User: What surface does this nanobody cover on its target, a plastocyanin-like domain-containing protein from Janthinobacterium?

Target: MALAIAQRKIADKPLTVRIKQHDTITLDWTTDEIVNIHLHGYDQLLTVKPGETNAMRINAAVQGRFPVSAHGYGAQAEGKGKQHKHHRETPLMYLEVLPR

Starting nanobody: EVQLVESGGGLVEAGGSLRLSCVASGLTYRLQYLAWFRQVPGQEREFVSHINSIGGSTYYADSVKGRFTISRDNAKNAMYLQMNELKPDDTAVYYCAADEDVNVNPDLKEYIEFWGQGTQVTVSS

Model: It covers an exposed strand and the neighboring loops and strands. With both chains numbered sequentially, CDR3 residues Val102 and Val104 pair backbone to backbone with the target's Thr16 to Arg18 stretch. Acidic CDR3 residues meet the target's Lys13 and Arg18, while CDR2 rests against its Leu15. All structures and binding outcomes here are computed, with no experiment behind them.

User: What do V102T and N103T do in CDR3?

Model: Predicted binding is weaker. Val102 packs against the target's Met1, Leu15 and Val17, and Asn103 hydrogen-bonds to its Arg18. The variant has no reliable pose, but threonine may be too polar for Val102's hydrophobic surroundings.

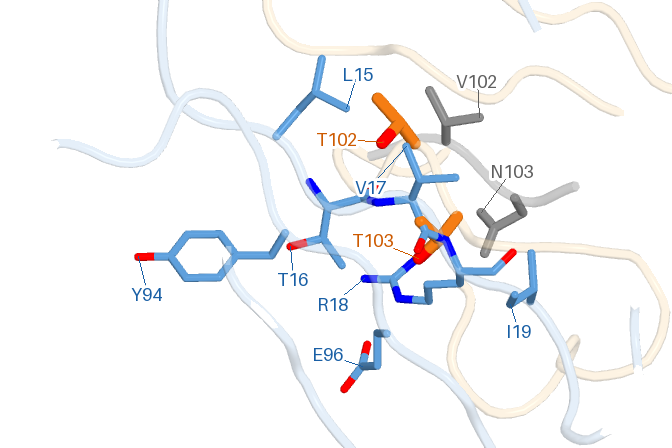
V102T and N103T, overlaid on the earlier pose near target Leu15 to Ile19, with old side chains gray, new ones orange and target residues blue. Each close-up shows one of several predicted models, with close polar atoms joined by dashes; the text goes by what most predictions agree on, which may be fewer bonds.

User: What about E100P with V102P?

Model: The pair is predicted to destabilize the complex, and its placement is uncertain. Proline cannot replace Glu100's salt bridge to the target's Lys13. It also lacks the backbone NH that position 102 probably needs for strand pairing.

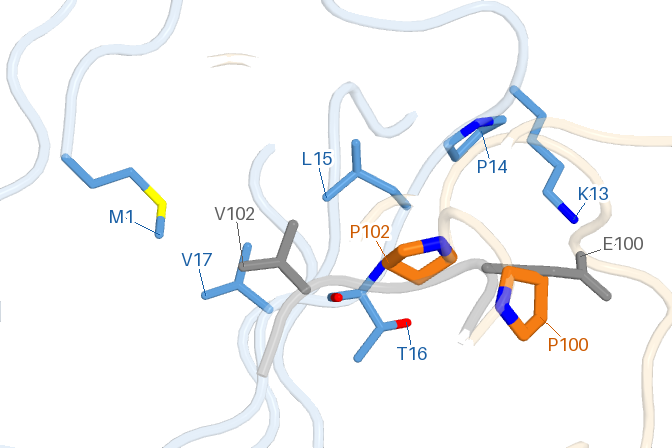
E100P and V102P, overlaid on the earlier pose near target Lys13 to Val17.

User: And G55S in CDR2 with N103R?

Model: These are predicted to diminish binding. Gly55 only grazes the target's Ala2, while Asn103 bonds to its Arg18. No dependable pose emerges, though a second arginine there could bring charge repulsion.

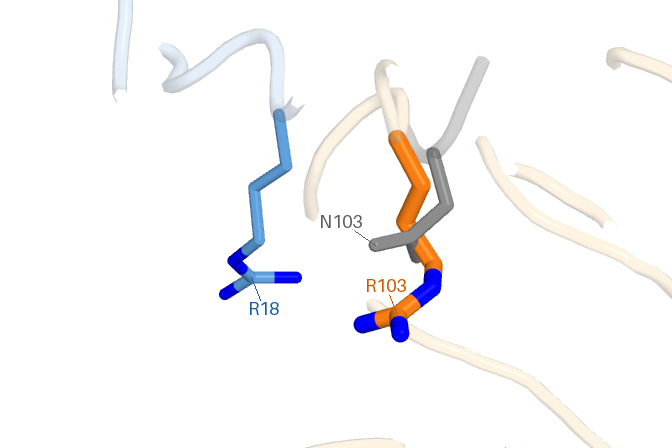
N103R, overlaid on the earlier pose beside target Arg18.

User: How does N52L in CDR2 fare with Y111R in CDR3?

Model: Predicted binding is much stronger, and this becomes the working design. Asn52 has no lasting contact, whereas leucine packs against the target's Met1. The binder's Tyr29 also settles against target Lys13. Arg111 keeps tyrosine's contact with target Leu98 but brings positive charge near Arg18. The new hydrophobic packing may explain the gain, although neither substitution is isolated.

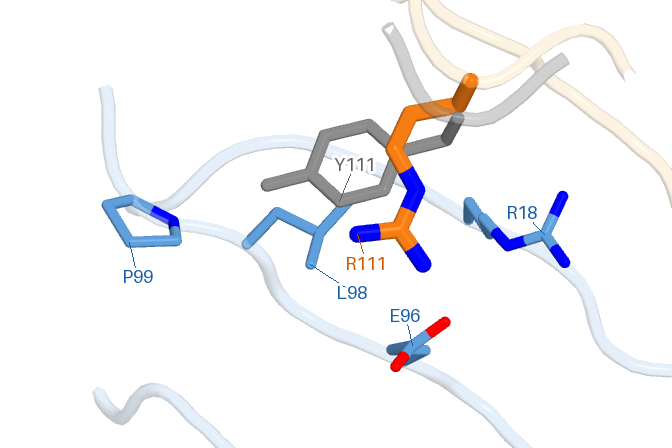
Y111R beside target Arg18, Glu96 and Leu98.

User: What happens with R30S in CDR1 and N105D in CDR3?

Model: They are predicted to stabilize the complex, and both are kept. Arg30 only brushes the target's Asp12, while the smaller serine hydrogen-bonds to it through backbone and side chain. Asp105 still packs on target Lys20 and trades a hydrogen bond with Asp23 for a salt bridge to target Arg100, despite Asp23's like charge. The salt bridge to target Lys13 passes from the binder's Glu100 to Asp101.

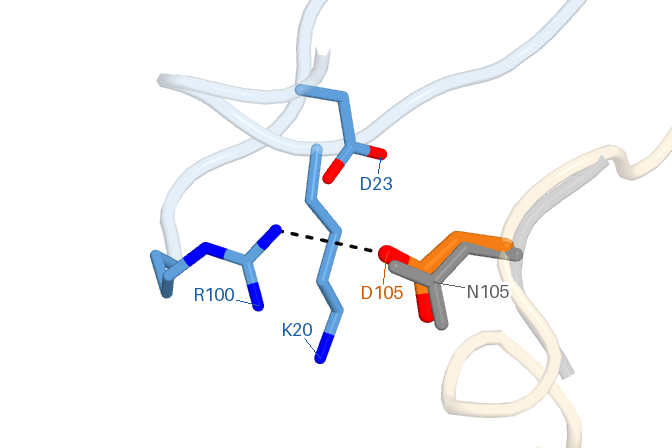
N105D among target Lys20, Asp23 and Arg100.

User: What about Y29W in CDR1 and I54Q in CDR2?

Model: Predicted binding is far weaker. Tyr29 lies against the target's Asp12 and Lys13, but tryptophan scarcely reaches Asp12. Polar Gln54 leaves isoleucine's hydrophobic patch, target Met1, Leu3 and Leu15, for Ile10 and Ala11. The binder's Ser30 hydrogen bonds and Asp99 salt bridge also disappear, suggesting a wider shift.

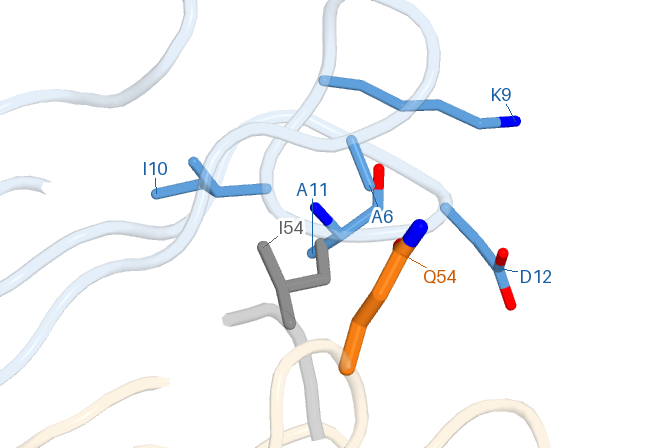
I54Q near target Ile10, Ala11 and Asp12, with the old binder overlaid on the new pose.

User: And S53W in CDR2 with R111L?

Model: The pair is predicted to diminish binding sharply. Neither residue at 53 holds a target contact. Arg111 forms a salt bridge with the target's Glu96 and packs on Leu98, whereas leucine only skims Arg18 and Leu98. CDR1 contacts loosen too, so the damage may extend beyond position 111.

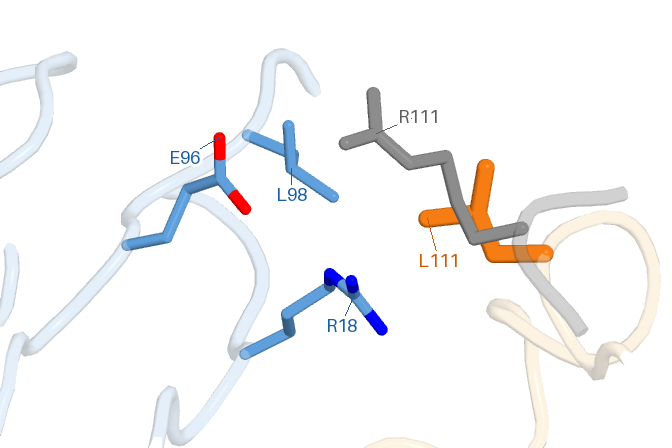
R111L near target Arg18, Glu96 and Leu98.

User: What do D101Y and N103W do in CDR3?

Model: They are predicted to destabilize the complex greatly, leaving no trustworthy pose. Asp101 bridges the target's Lys13 and Arg18 and hydrogen-bonds to its Thr16 backbone. Tyrosine removes that charge, while tryptophan may not reproduce Asn103's bond to Arg18.

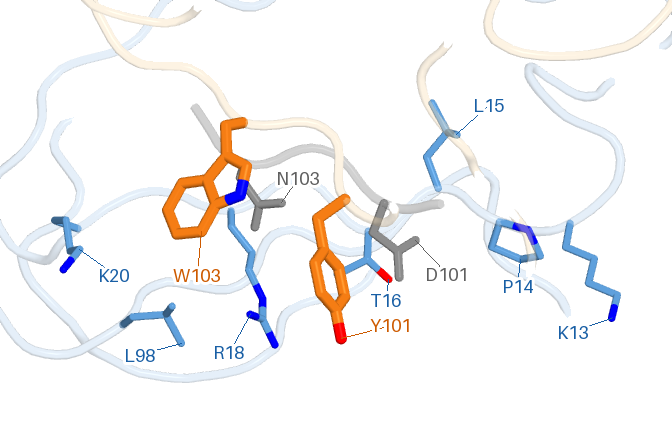
D101Y and N103W near target Lys13, Thr16 and Arg18.

User: How about D101P with V102T?

Model: Predicted binding is much weaker, with no settled pose. Proline removes Asp101's charge, and threonine puts a hydroxyl where Val102 meets the target's Met1 and Val17. Either could disturb the strand pairing.

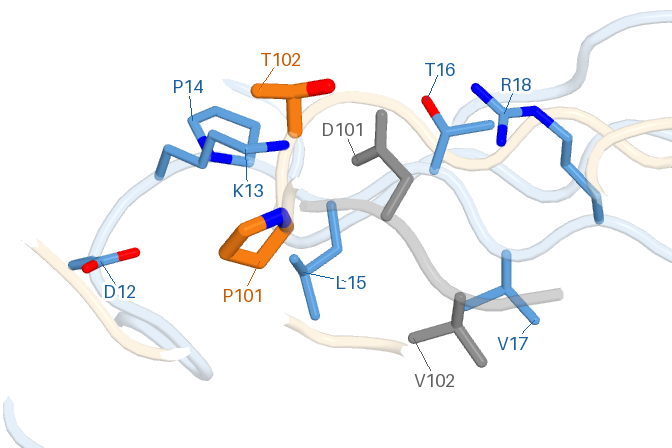
D101P and V102T, overlaid on the earlier pose along target Lys13 to Arg18.

User: And I54S with D107N in CDR3?

Model: A large drop in binding is predicted. Ser54 hydrogen-bonds to the target's Ala2 backbone but gives up isoleucine's packing on Met1, Leu3 and Leu15. Neutral Asn107 hardly reaches target Lys20, against which aspartate packs. One new hydrogen bond apparently cannot offset these losses.

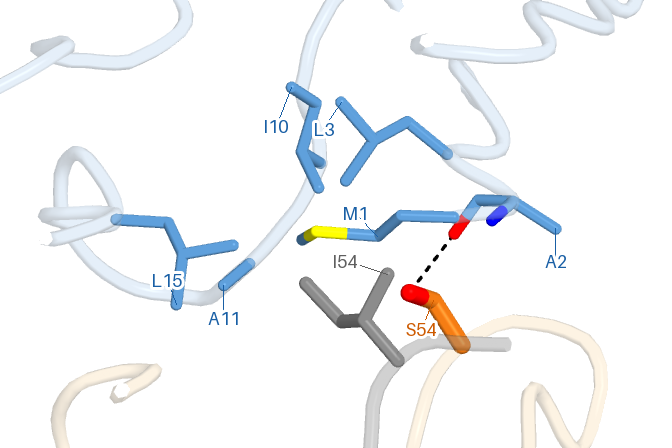
I54S near target Met1, Ala2, Leu3 and Leu15.

User: What about V102I with P106G, both in CDR3?

Model: Predicted binding is weaker. Ile102 keeps the backbone pairing and adds contact with the target's Leu15, but the binder's Ile54 loses it. Position 106 has no stable contact either way. Crowding or a more flexible glycine loop could be responsible, and the contacts do not settle which.

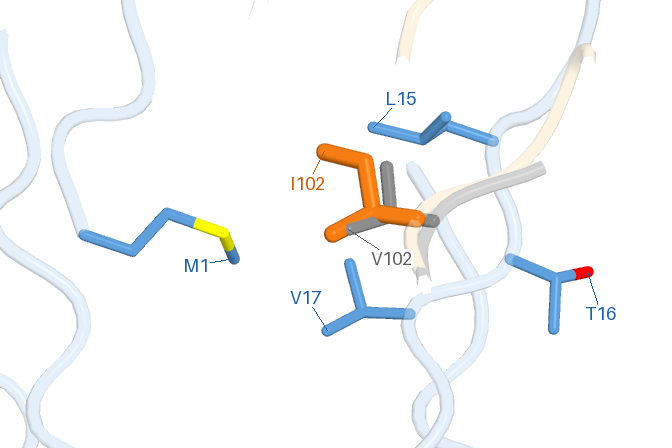
V102I beside target Met1, Leu15 and Val17.

User: How do S30H and D101P fare?

Model: They are predicted to diminish binding greatly. The pose is unresolved, but histidine may fit poorly where Ser30 bonds to the target's Asp12, and proline cannot make Asp101's salt bridges.

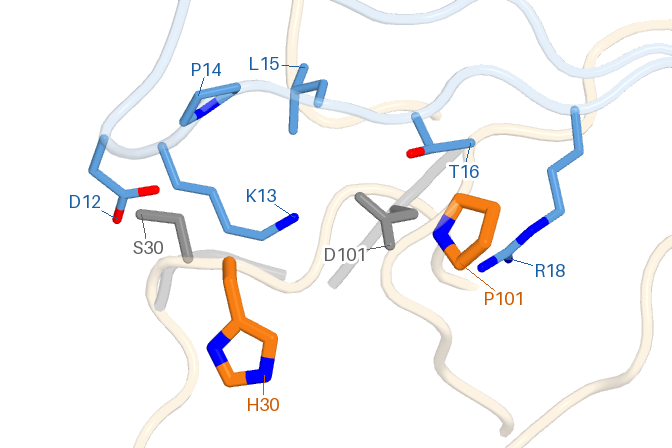
S30H and D101P, overlaid on the earlier pose near target Asp12, Lys13 and Arg18.

User: And Y29N with D101Y?

Model: This variant is predicted to destabilize the complex. Asn29 loses tyrosine's contacts with the target's Asp12 and Lys13, and the binder's Ser30 lets go of Asp12. Tyr101 packs on target Thr16 and Arg18 without salt bridges, so a ring can fit there but probably cannot replace the charge.

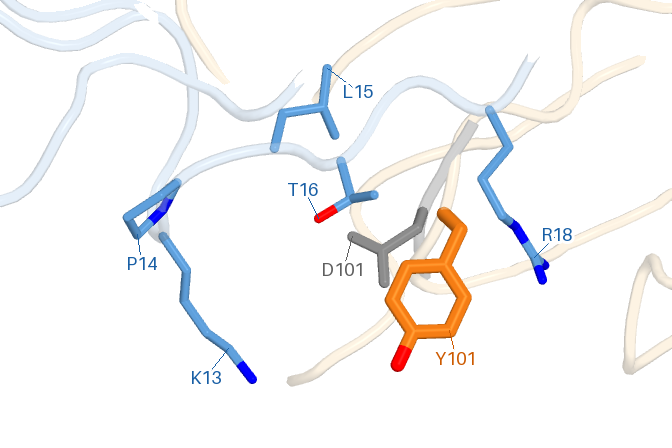
D101Y near target Lys13, Thr16 and Arg18.

User: What do D105V and L108I do in CDR3?

Model: Predicted binding is essentially unchanged, so the working design stays. Val105 gives up contacts with the target's Lys20 and Arg100 but removes the like charge beside Asp23. Ile108 packs on target Arg18 and Leu98, where leucine covers Arg18, Ile19 and Lys20. Gains and losses may cancel.

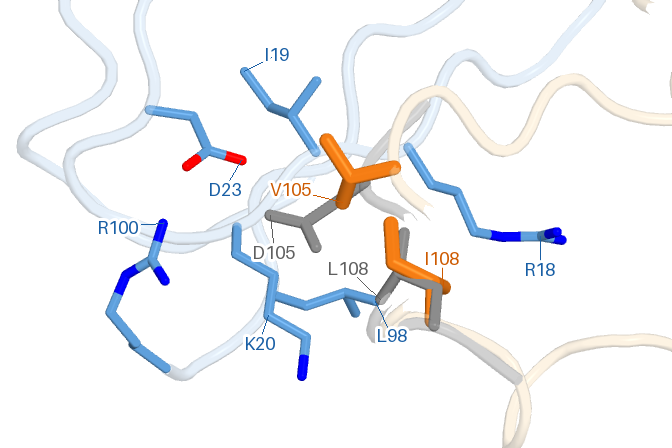
D105V and L108I near target Arg18, Lys20, Asp23 and Leu98.

User: What about L34M in CDR1 with R111Y?

Model: These are predicted to boost binding, and both carry forward. Position 34 makes no lasting target contact. Restored Tyr111 gives up the salt bridge to target Glu96 but packs on Arg18 and Leu98 without charge repulsion. The binder's Asp107 gains a backbone hydrogen bond to target Lys20. This hints that N52L drove the earlier gain, without proving it.

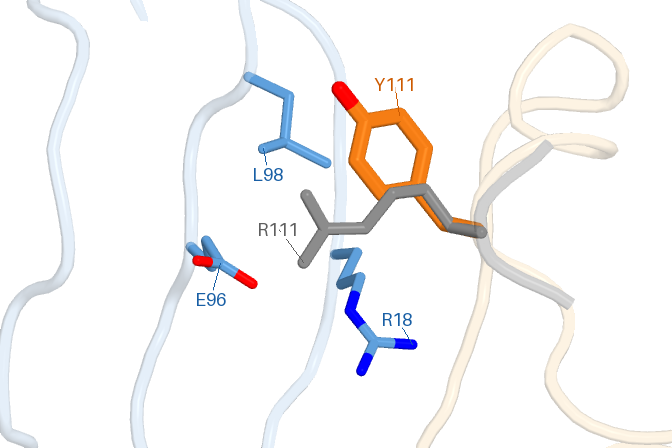
R111Y beside target Arg18, Glu96 and Leu98.

User: And G55M with D99H in CDR3?

Model: Predicted binding is far weaker, and the binder has no reliable placement. Histidine removes the acidic side chain that pairs with the target's Arg18. Methionine adds bulk near its Ala2 and may restrict a turn that glycine allows.

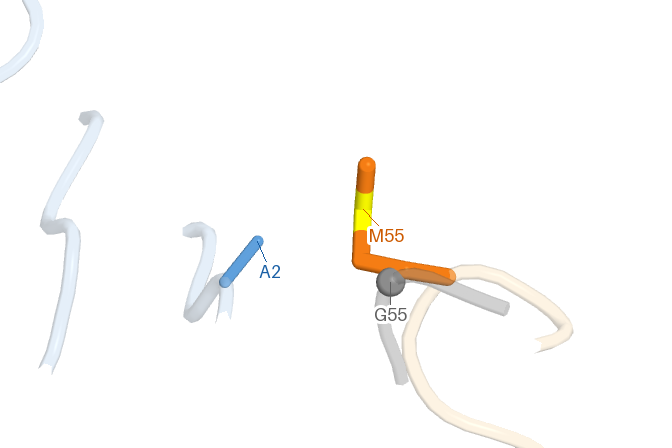
G55M beside target Ala2.

User: How about Y29D with V102E?

Model: Together they are predicted to destabilize the complex severely. Without a dependable pose the cause is uncertain, but Asp29 would face the target's acidic Asp12, and Glu102 would bury charge among its Met1, Leu15 and Val17.

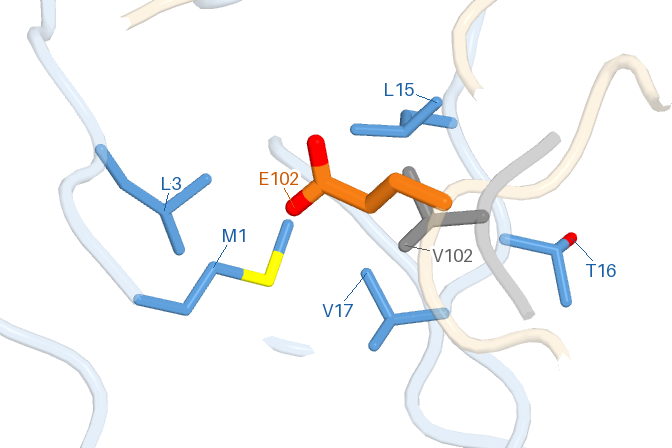
V102E, overlaid on the earlier pose near target Met1, Leu15 and Val17.

User: What happens with Y29P and L108P?

Model: They are predicted to diminish binding substantially. Neither proline maintains a target contact. Tyr29's packing on target Asp12 and Lys13 vanishes, as does Leu108's across Arg18 to Lys20 and Leu98. The binder's Ser30 also loses its hydrogen bonds, suggesting that both ends of the interface loosen.

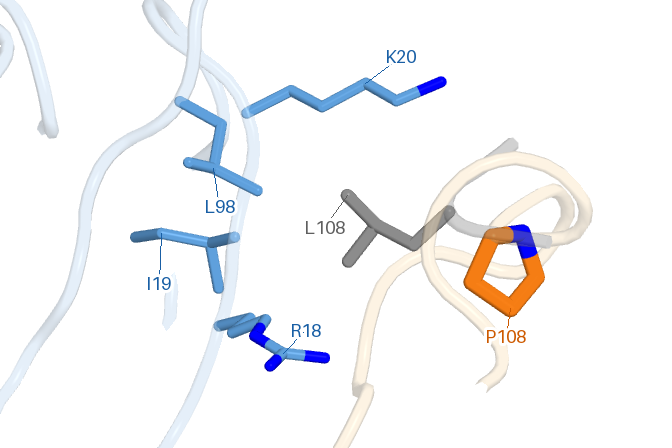
L108P near target Arg18, Lys20 and Leu98.

User: And M34A with N103Y?

Model: Predicted binding is stronger, making this the working design. Tyr103 keeps a hydrogen bond to the target's Arg18 and also packs against it, a contact that suits aromatic rings. Ala34 has no steady target contact, so any effect is probably indirect. The binder's Asp105 loses its salt bridge and Tyr111 leaves Arg18. Neither substitution can take sole credit.

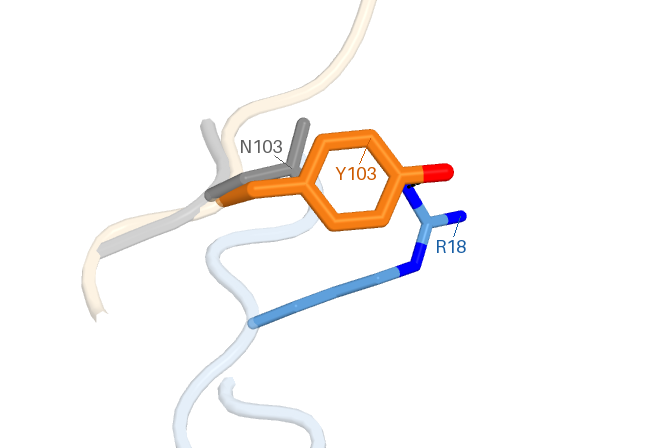
N103Y beside target Arg18.

User: Which design is best overall?

Model: That last variant is, with a confidently modelled interface and much stronger predicted binding than the start. It carries R30S, L34A, N52L, N103Y and N105D.

Final nanobody: EVQLVESGGGLVEAGGSLRLSCVASGLTYSLQYAAWFRQVPGQEREFVSHILSIGGSTYYADSVKGRFTISRDNAKNAMYLQMNELKPDDTAVYYCAADEDVYVDPDLKEYIEFWGQGTQVTVSS

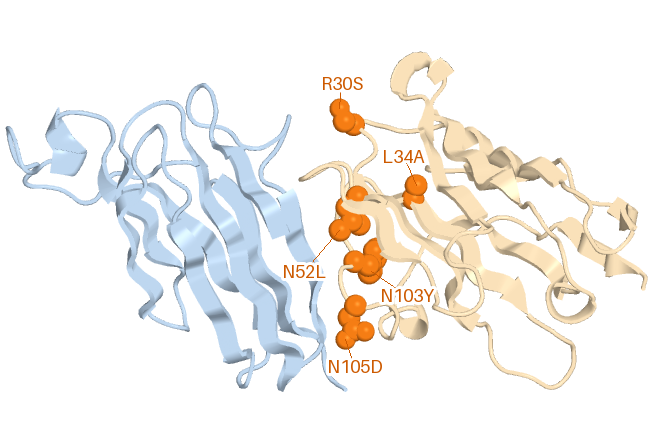
The final complex, with the target pale blue, the binder pale orange and side chains that differ from the start as orange spheres.

User: So what does this target want from a binder?

Model: The predictions favor a CDR3 that pairs with the target's strand at Thr16 and Arg18, using valines at binder positions 102 and 104. Around target Arg18, they favor acidic Asp99 and Asp101, the latter also reaching Lys13, and Tyr103 for combined packing and hydrogen bonding. Binder Leu108 and Tyr111 cover target Leu98, with Asp107 against Lys20.

At the other end, they favor Tyr29 and a small, hydrogen-bonding Ser30 against target Asp12, and hydrophobic Ile54 on Met1, Leu3 and Leu15. Leu52 arrives with a large predicted gain, though it has no steady final contact. Binder positions 105 and 108 appear to tolerate valine and isoleucine together.

Because substitutions come in pairs, individual preferences remain inferences. The predictions argue against prolines at the binder's contact positions, polar residues at 54 or 102, replacing Tyr29 or Gly55, and removing the negative charge at 99 or 101.